# Shaping a minibinder against a DUF2004 protein

The starting design is an 85-residue minibinder that lays three helices against a DUF2004 domain-containing protein from Paenibacillus.

Target sequence: MTLFEELVNLLGNNVEIATIEGTEKLFQAFVEKYPVTRWGRIDWGVLKEKYETASIEGAAEIIDTKLKNSRLQKVNVLWNYSDAPSVQVELDQVINFIDDFITVGSDTWIVGLDFSFVIEFFHEGEITLGFLSL

Starting design: EEEPTEEDLEIEEEFIEEFEELQKIFKEIREEADRENLSPEELEELVERYFEAKGEYFEVLYETRRRFRGHRHINRKLRPVMFRR

The predicted pose of the binder on its target:
Amino acid sequence: MTLFEELVNLLGNNVEIATIEGTEKLFQAFVEKYPVTRWGRIDWGVLKEKYETASIEGAAEIIDTKLKNSRLQKVNVLWNYSDAPSVQVELDQVINFIDDFITVGSDTWIVGLDFSFVIEFFHEGEITLGFLSL
Amino acid sequence: EEEPTEEDLEIEEEFIEEFEELQKIFKEIREEADRENLSPEELEELVERYFEAKGEYFEVLYETRRRFRGHRHINRKLRPVMFRR
Repeated sequence: MTLFEELVNLLGNNVEIATIEGTEKLFQAFVEKYPVTRWGRIDWGVLKEKYETASIEGAAEIIDTKLKNSRLQKVNVLWNYSDAPSVQVELDQVINFIDDFITVGSDTWIVGLDFSFVIEFFHEGEITLGFLSL
Repeated sequence: EEEPTEEDLEIEEEFIEEFEELQKIFKEIREEADRENLSPEELEELVERYFEAKGEYFEVLYETRRRFRGHRHINRKLRPVMFRR
């Protein structure tokens, strides 16, 4: 059983799994909004609004302050260096099961459905929250 | 929640050391890739080494998760090592 399959089992009916084609389209749209370097990290140098955080809880607090969205909002979760498809899930589920989400691939991106924000867990140990200038 | 045994704690420390070593390797390779007069061939070798280390990083993630399945306390303790700050 893969780590992705274990995550899906934990989430049950609370997770929506994208198709392979849907995952590819989501990645294409994602990198158009959040360009990625050759090392697989978002190119944070080109984003005007970004925050380094110590935890998913810290990132969520900043999101609550800036966007007034509930943690029941849906997000897309994408993994680097993994065959796992992207999933759509409520943000509070990601927070509650963060340790199960971040082990599916080497890096994890948690993205608002409108791409207004992203939380990046990067394999070199950084957690970064970014906001897209609309 | 299961209590960790002495063996569990020794294995946890081994995983922590592996994560720390790999993270150091990633940063060293990126710094080396920023040197002046780096040839395209040298850069490609560094990129290959970086992604080989990334594969190893993922294997350590997988083994850590398998070893400590059901030990929620240990899993939470390893998260700060994997994602410092």

The binder's first two helices meet target Trp39, His123 and Glu124, and the second runs on past Thr103 toward Leu3. The third helix and tail lie by target Asp99, Ile102 and Phe121. All structures and binding effects here come from scoring modelled complexes, not from measurement. Each variant carries replacements in the binder and is compared with the reference, the best design so far.

## 1. L61V and R79Q

Leu61 rests on target Thr103, and Arg79 forms a salt bridge with target Asp99. What do L61V and R79Q do?

Predicted binding is about the same. Both contacts persist, though the bridge is gone. Binder Arg85 now pairs with target Glu52, which may compensate.

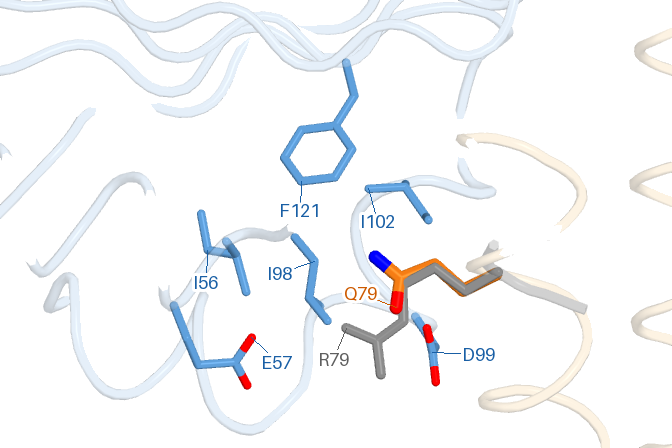
R79Q near target Asp99 and Ile102, with the old side chain gray, the new one orange and target residues blue. Only one of the repeated predictions is pictured each time, with dashes for its possible hydrogen bonds; some don't hold up in repeat predictions, and the text doesn't count them.

## 2. A33L, K54E, Y57D and R85Q

Ala33 touches target Trp39, Lys54 pairs with target Asp107, Tyr57 lies on target Ser106 and His123, and Arg85 has no regular partner. How do A33L, K54E, Y57D and R85Q fare?

The variant is far less likely to bind, by the model, and finds no reliable placement. Two new acids near target Asp107 could be repelled, though no single replacement can be blamed.

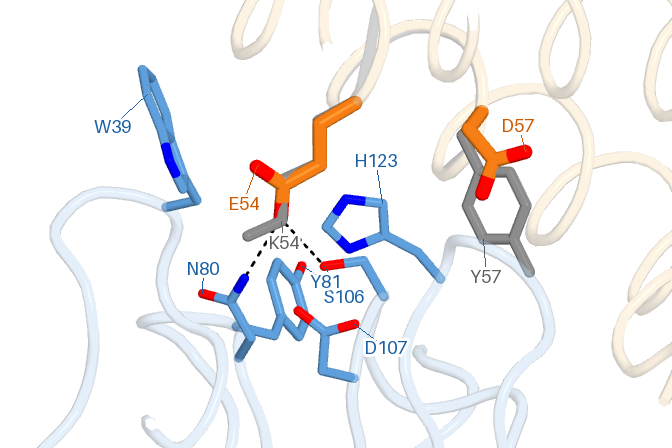
K54E and Y57D near target Ser106, Asp107 and His123.

## 3. A33S and Y57F

Ala33 meets target Trp39, and Tyr57 spans target Ser106 and His123. What happens when A33S adds one hydroxyl and Y57F removes another?

Predicted affinity holds steady. Ser33 keeps its contact, and Phe57 retains only His123, suggesting that the tyrosine hydroxyl contributes little.

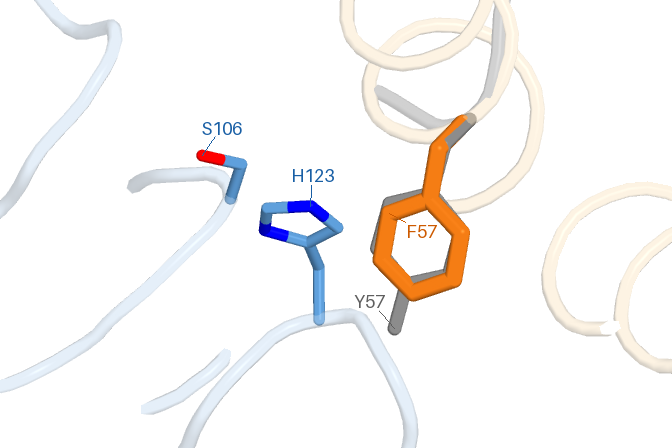
Y57F beside target Ser106 and His123.

## 4. Q23R, R79K, F83Q and R84T

Gln23 touches target Glu124, Arg79 pairs with target Asp99, Phe83 nestles among target Ile102, Phe121 and Ile127, and Arg84 grazes target Gly125. What follows from Q23R, R79K, F83Q and R84T?

Predicted binding is weaker. Arg23 gains a hydrogen bond to the target backbone, but Lys79 makes no salt bridge and Gln83 reaches only Gly125. Leaving the hydrophobic patch uncovered is a plausible cost.

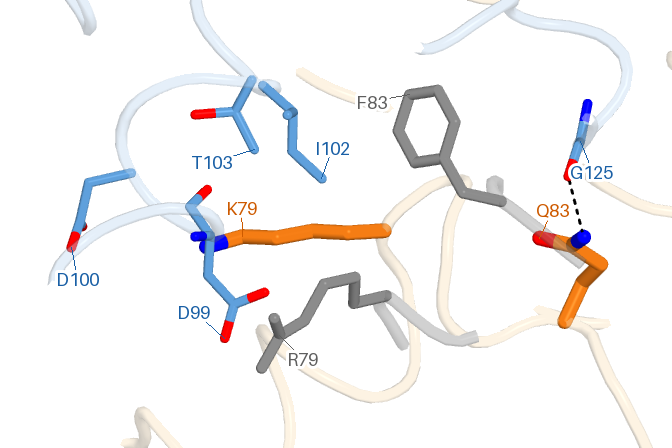
F83Q and R79K near target Asp99, Ile102 and Gly125, with the old binder laid onto the new pose.

## 5. K54I and R85N

Lys54 touches target Tyr81, Ser106 and His123 and pairs with Asp107, while Arg85 is free. How does the design respond to K54I and R85N?

The calculation shows no real preference. Ile54 keeps only His123, and Asn85 brushes the target. The salt bridge appears dispensable in this pairing.

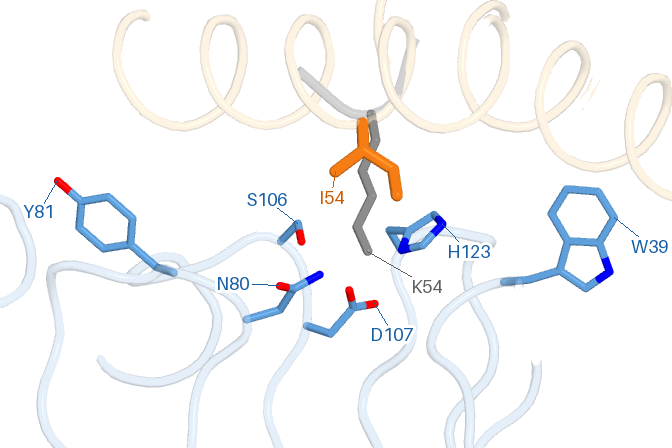
K54I among target Tyr81, Ser106, Asp107 and His123.

## 6. K54I and M82R

Lys54 pairs with target Asp107, and Met82 skims target His123 and Gly125. What does K54I do alongside M82R?

Predicted affinity falls. Ile54 touches Tyr81 and His123, Arg82 finds no lasting partner, and binder Phe83 loses target Ile102. An unsettled tail may be responsible.

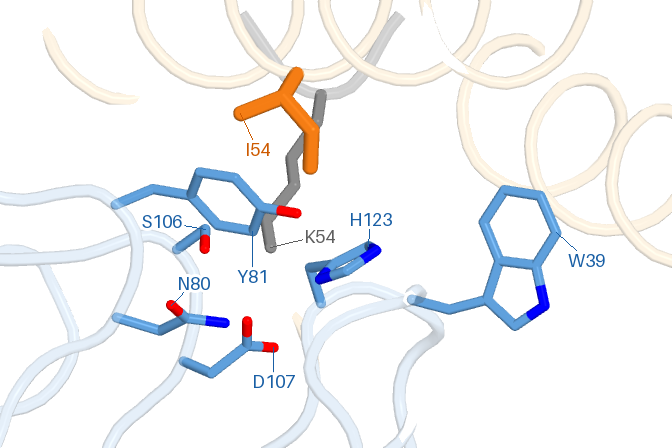
K54I near target Tyr81, Asp107 and His123.

## 7. L61I

Leu61 sits against target Thr103. Does it matter that L61I moves the side chain's branch closer to the backbone?

Predicted binding is essentially unchanged. Ile61 covers the same threonine, while binder Arg65 adds a hydrogen bond to the backbone of target Asp99. Either shape seems to fit here.

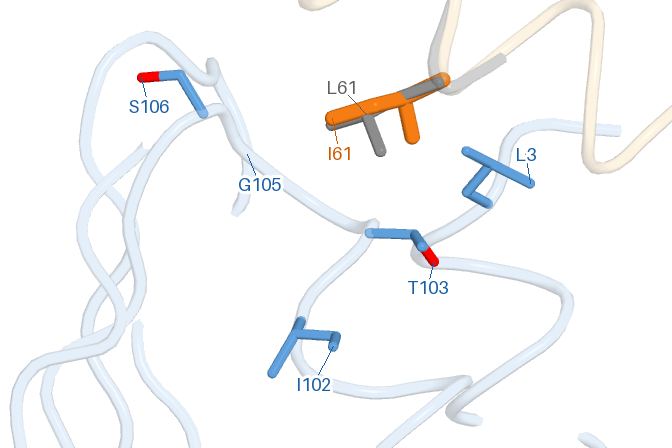
L61I beside target Thr103.

## 8. Q23I, D34E, K54L and R85N

Gln23 lies on target Glu124 and Lys54 pairs with target Asp107, while Asp34 and Arg85 lack steady partners. What comes of Q23I, D34E, K54L and R85N?

This variant outperforms in silico and becomes the reference, with all four replacements. Ile23 keeps Glu124, Leu54 rests on target His123, Glu34 grazes target Trp39, and binder Phe51 now meets that tryptophan too. Extra hydrophobic packing may help, but the credit cannot be divided.

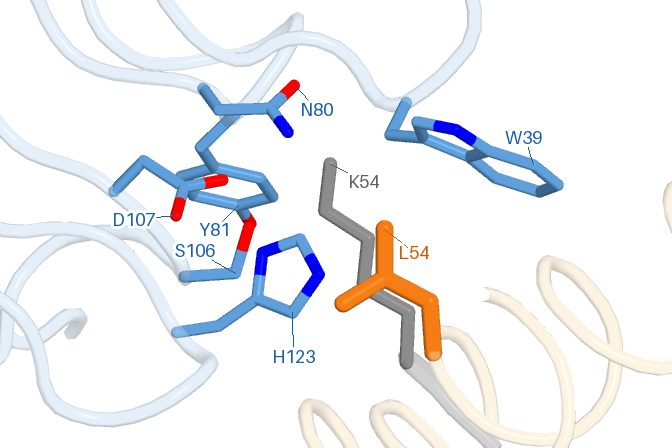
K54L among target Tyr81, Ser106, Asp107 and His123.

## 9. V47A

Val47 leans on target Trp39. What is the effect of trimming it with V47A?

Predicted affinity hardly moves. Ala47 only just reaches the ring, so other binder residues probably supply enough cover.

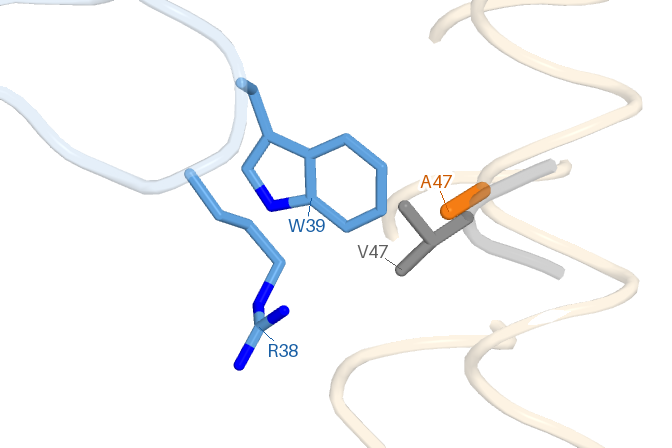
V47A near target Arg38 and Trp39.

## 10. E34W and Y50K

Glu34 grazes target Trp39. Tyr50 lies against that ring and hydrogen-bonds to target His123 and Glu124. How do E34W and Y50K play out?

They are strongly disfavored by the calculation, which yields no dependable pose. Lysine cannot reproduce tyrosine's flat ring and hydroxyl, a likely loss, although the bulky Trp34 may also interfere.

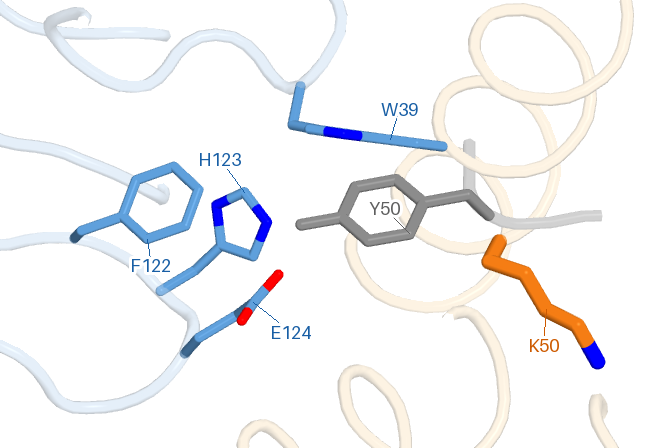
Y50K near target Trp39, His123 and Glu124, with the variant laid onto the earlier design's pose.

## 11. L54T

Leu54 presses against target His123. What does the smaller, polar side chain of L54T do?

Predicted binding is weaker. Thr54 still reaches His123, but binder Phe51 loses target Trp39. Leucine's larger nonpolar surface and greater preference for helices may better support this region.

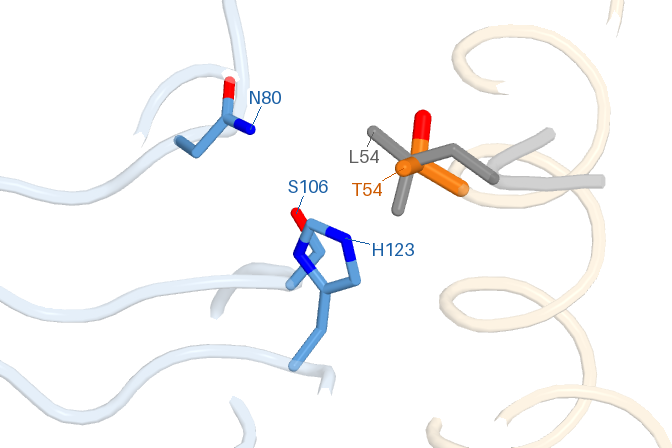
L54T beside target Ser106 and His123.

## 12. R72N

Arg72 forms a salt bridge with target Asp100. What happens when R72N removes its charge?

The variant is about as likely to bind, by the model. Asn72 has no steady partner, and binder Asn85 gains a backbone hydrogen bond with target Ala54. The bridge seems optional.

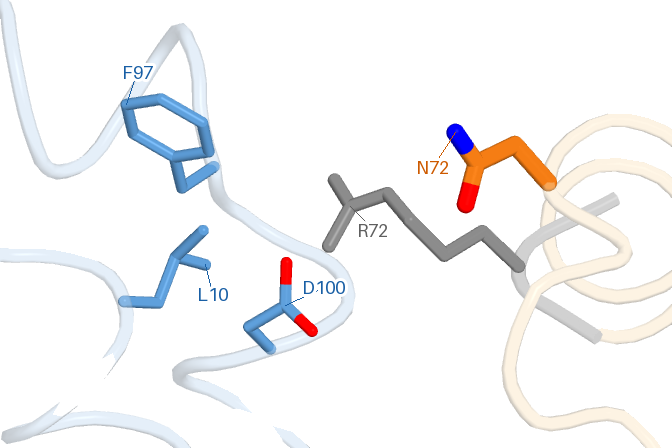
R72N near target Asp100.

## 13. E34P and L54V

Glu34 brushes target Trp39, and Leu54 touches target His123. Where do E34P and L54V lead?

Predicted affinity falls sharply. Val54 keeps His123, but Pro34 loses its contact, and binder Tyr57 and Phe83 each shed a partner. Proline lacks the backbone hydrogen a helix needs and valine also suits helices poorly, so distortion is plausible.

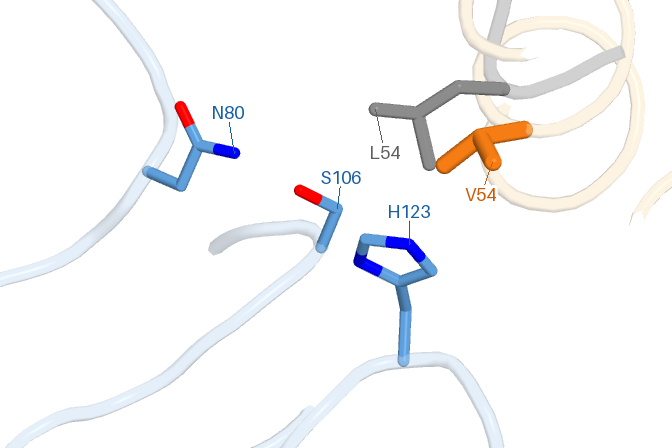
L54V beside target Ser106 and His123.

## 14. R65K and R79E

Arg65 lies across target Leu3 and Thr103, and Arg79 pairs with target Asp99. What is the result of R65K and R79E?

The pair underperforms in silico. Lys65 preserves both contacts, whereas Glu79 puts a negative charge close to Asp99. Since neutral glutamine was tolerated in variant 1, repulsion is a likelier cause than the missing bridge alone.

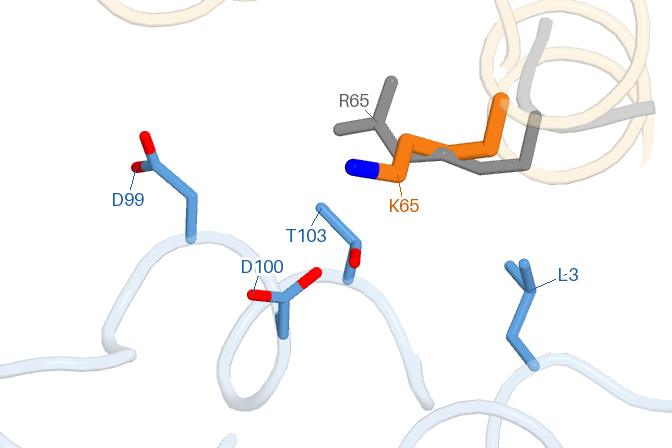
R65K near target Leu3, Asp100 and Thr103.

## 15. P80E and M82R

Pro80, in the third helix, has no regular target contact, and Met82 skims target Gly125. How do P80E and M82R fare?

Predicted binding is stronger, and both enter the reference. Glu80 stays clear of the target, while Arg82 hydrogen-bonds to the backbone of target Ile102 and Ser106. M82R made no such bonds in variant 6, so removing proline may let the helix position the arginine, though the designs differ elsewhere too.

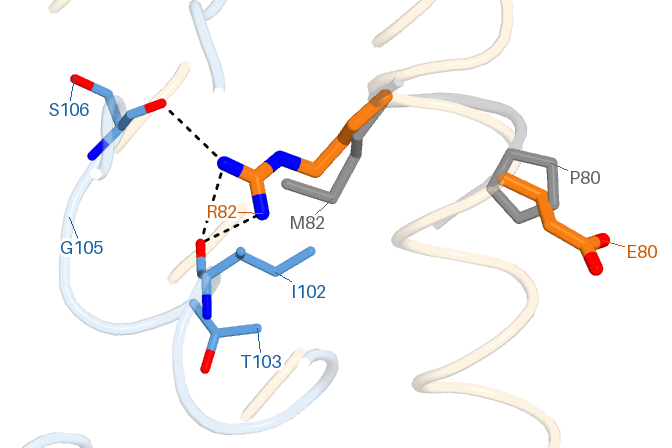
M82R and P80E, with target Ile102, Gly105 and Ser106.

## 16. Y57F, R72Y, R82K and F83Y

Tyr57 touches target Ser106 and His123, Arg72 now lacks a partner, Arg82 bonds to the target backbone, and Phe83 fills the patch around target Phe121. What do Y57F, R72Y, R82K and F83Y bring?

The model finds binding much less likely and gives no trustworthy pose. Y57F was tolerated earlier, which casts suspicion on the others. Lysine may miss arginine's hydrogen bonds, and Tyr83 may push a hydroxyl into nonpolar surroundings.

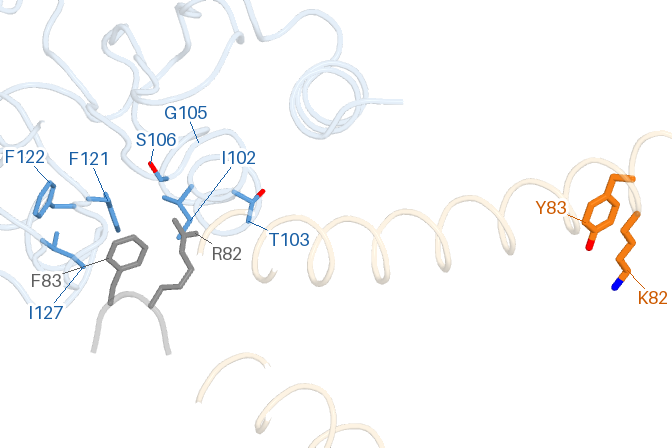
F83Y and R82K near target Ile102, Ser106 and Phe121, with the variant laid onto the earlier design's pose.

## 17. F51V, R65F, R66L and R69Y

Phe51 touches target Trp39 and Tyr81. Arg65 and Arg69 pair with target Asp100 and Glu6, and Arg66 bonds to the backbone of target Met1. What follows from F51V, R65F, R66L and R69Y?

Predicted binding is far weaker, with no settled arrangement. Stripping three positive charges from beside an acidic surface probably hurts, as may losing the ring at position 51.

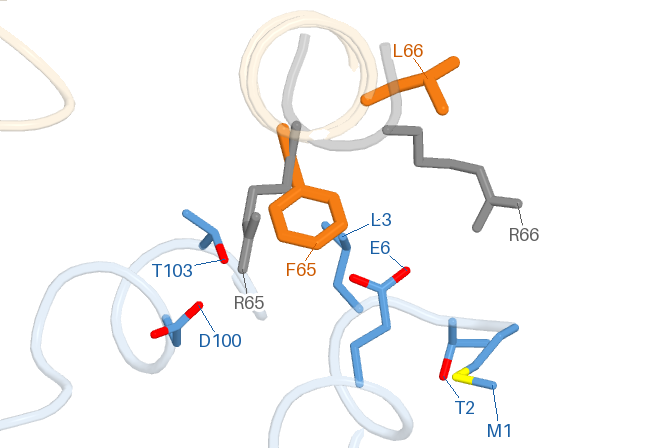
R65F and R66L near target Met1, Glu6 and Asp100, with the variant laid onto the earlier design's pose.

## 18. I23N, L54Y, R79N and R82M

Ile23 touches target Glu124, Leu54 meets target Tyr81 and His123, Arg79 pairs with target Asp99, and Arg82 bonds to the target backbone. How do I23N, L54Y, R79N and R82M compare?

The variant underperforms badly in silico. Tyr54 and Asn79 form hydrogen bonds with Ser106 and Asp99 of the target, but Asn23 and Met82 make only glancing contact. The new bonds apparently cannot offset the lost packing, salt bridge and backbone bonds.

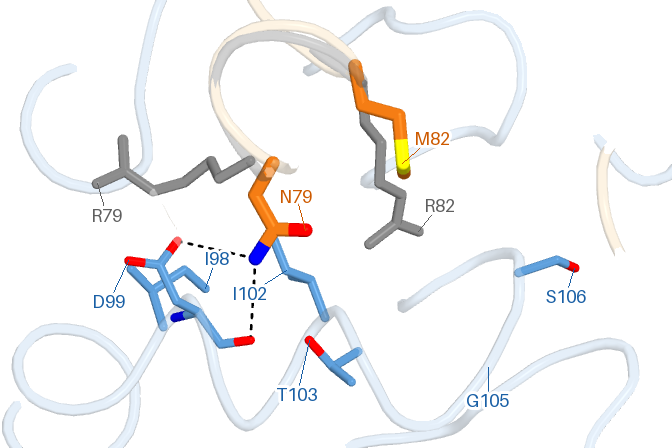
R79N and R82M near target Asp99, Ile102 and Ser106.

## 19. L61I

Leu61 still rests on target Thr103. What does L61I do in the present reference?

Predicted affinity rises, and the replacement is kept. Ile61 retains Thr103, binder Leu54 and Phe58 gain target Ser106 and Val104, and Arg82 loses one backbone bond. The same replacement was neutral in variant 7, so its benefit seems to depend on the surrounding residues, perhaps through subtle reseating of the helix.

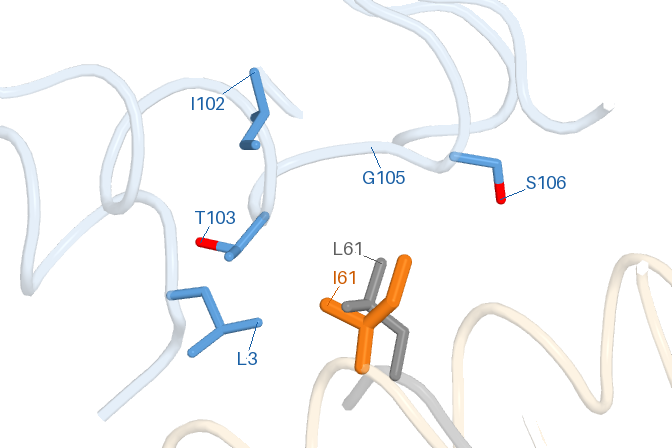
L61I near target Thr103, Gly105 and Ser106.

## What the target wants

Variant 19 is the best overall, carrying Q23I, D34E, K54L, L61I, P80E, M82R and R85N. Its predicted binding is far stronger than the starting design's, and its interface is modelled with confidence.

Final design: EEEPTEEDLEIEEEFIEEFEELIKIFKEIREEAERENLSPEELEELVERYFEALGEYFEVIYETRRRFRGHRHINRKLREVRFRN

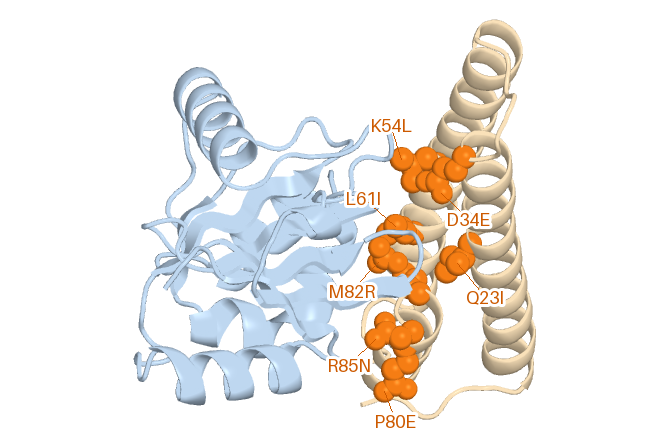
The whole final complex, with the target pale blue, the binder pale orange and side chains that differ from the start as orange spheres.

The predictions favor aromatic and hydrophobic cover around target Trp39, Tyr81 and His123, supplied by binder Tyr50, Phe51, Leu54 and a ring at position 57. They also favor Ile61 against target Thr103 and Phe83 in the patch around target Ile102, Phe121 and Ile127.

The favored design faces target Glu124, Asp100, Glu6 and Asp99 with arginines at binder positions 30, 65, 69 and 79, while Arg82, accompanied by Glu80, bonds to the target backbone. Binder positions 47 and 72 appear forgiving.

The calculations discourage threonine at binder position 54 and, on the less direct evidence of combined replacements, acids near target Asp99 or Asp107, proline within the binder's helices, and polar substitutes for its Tyr50 or Phe83.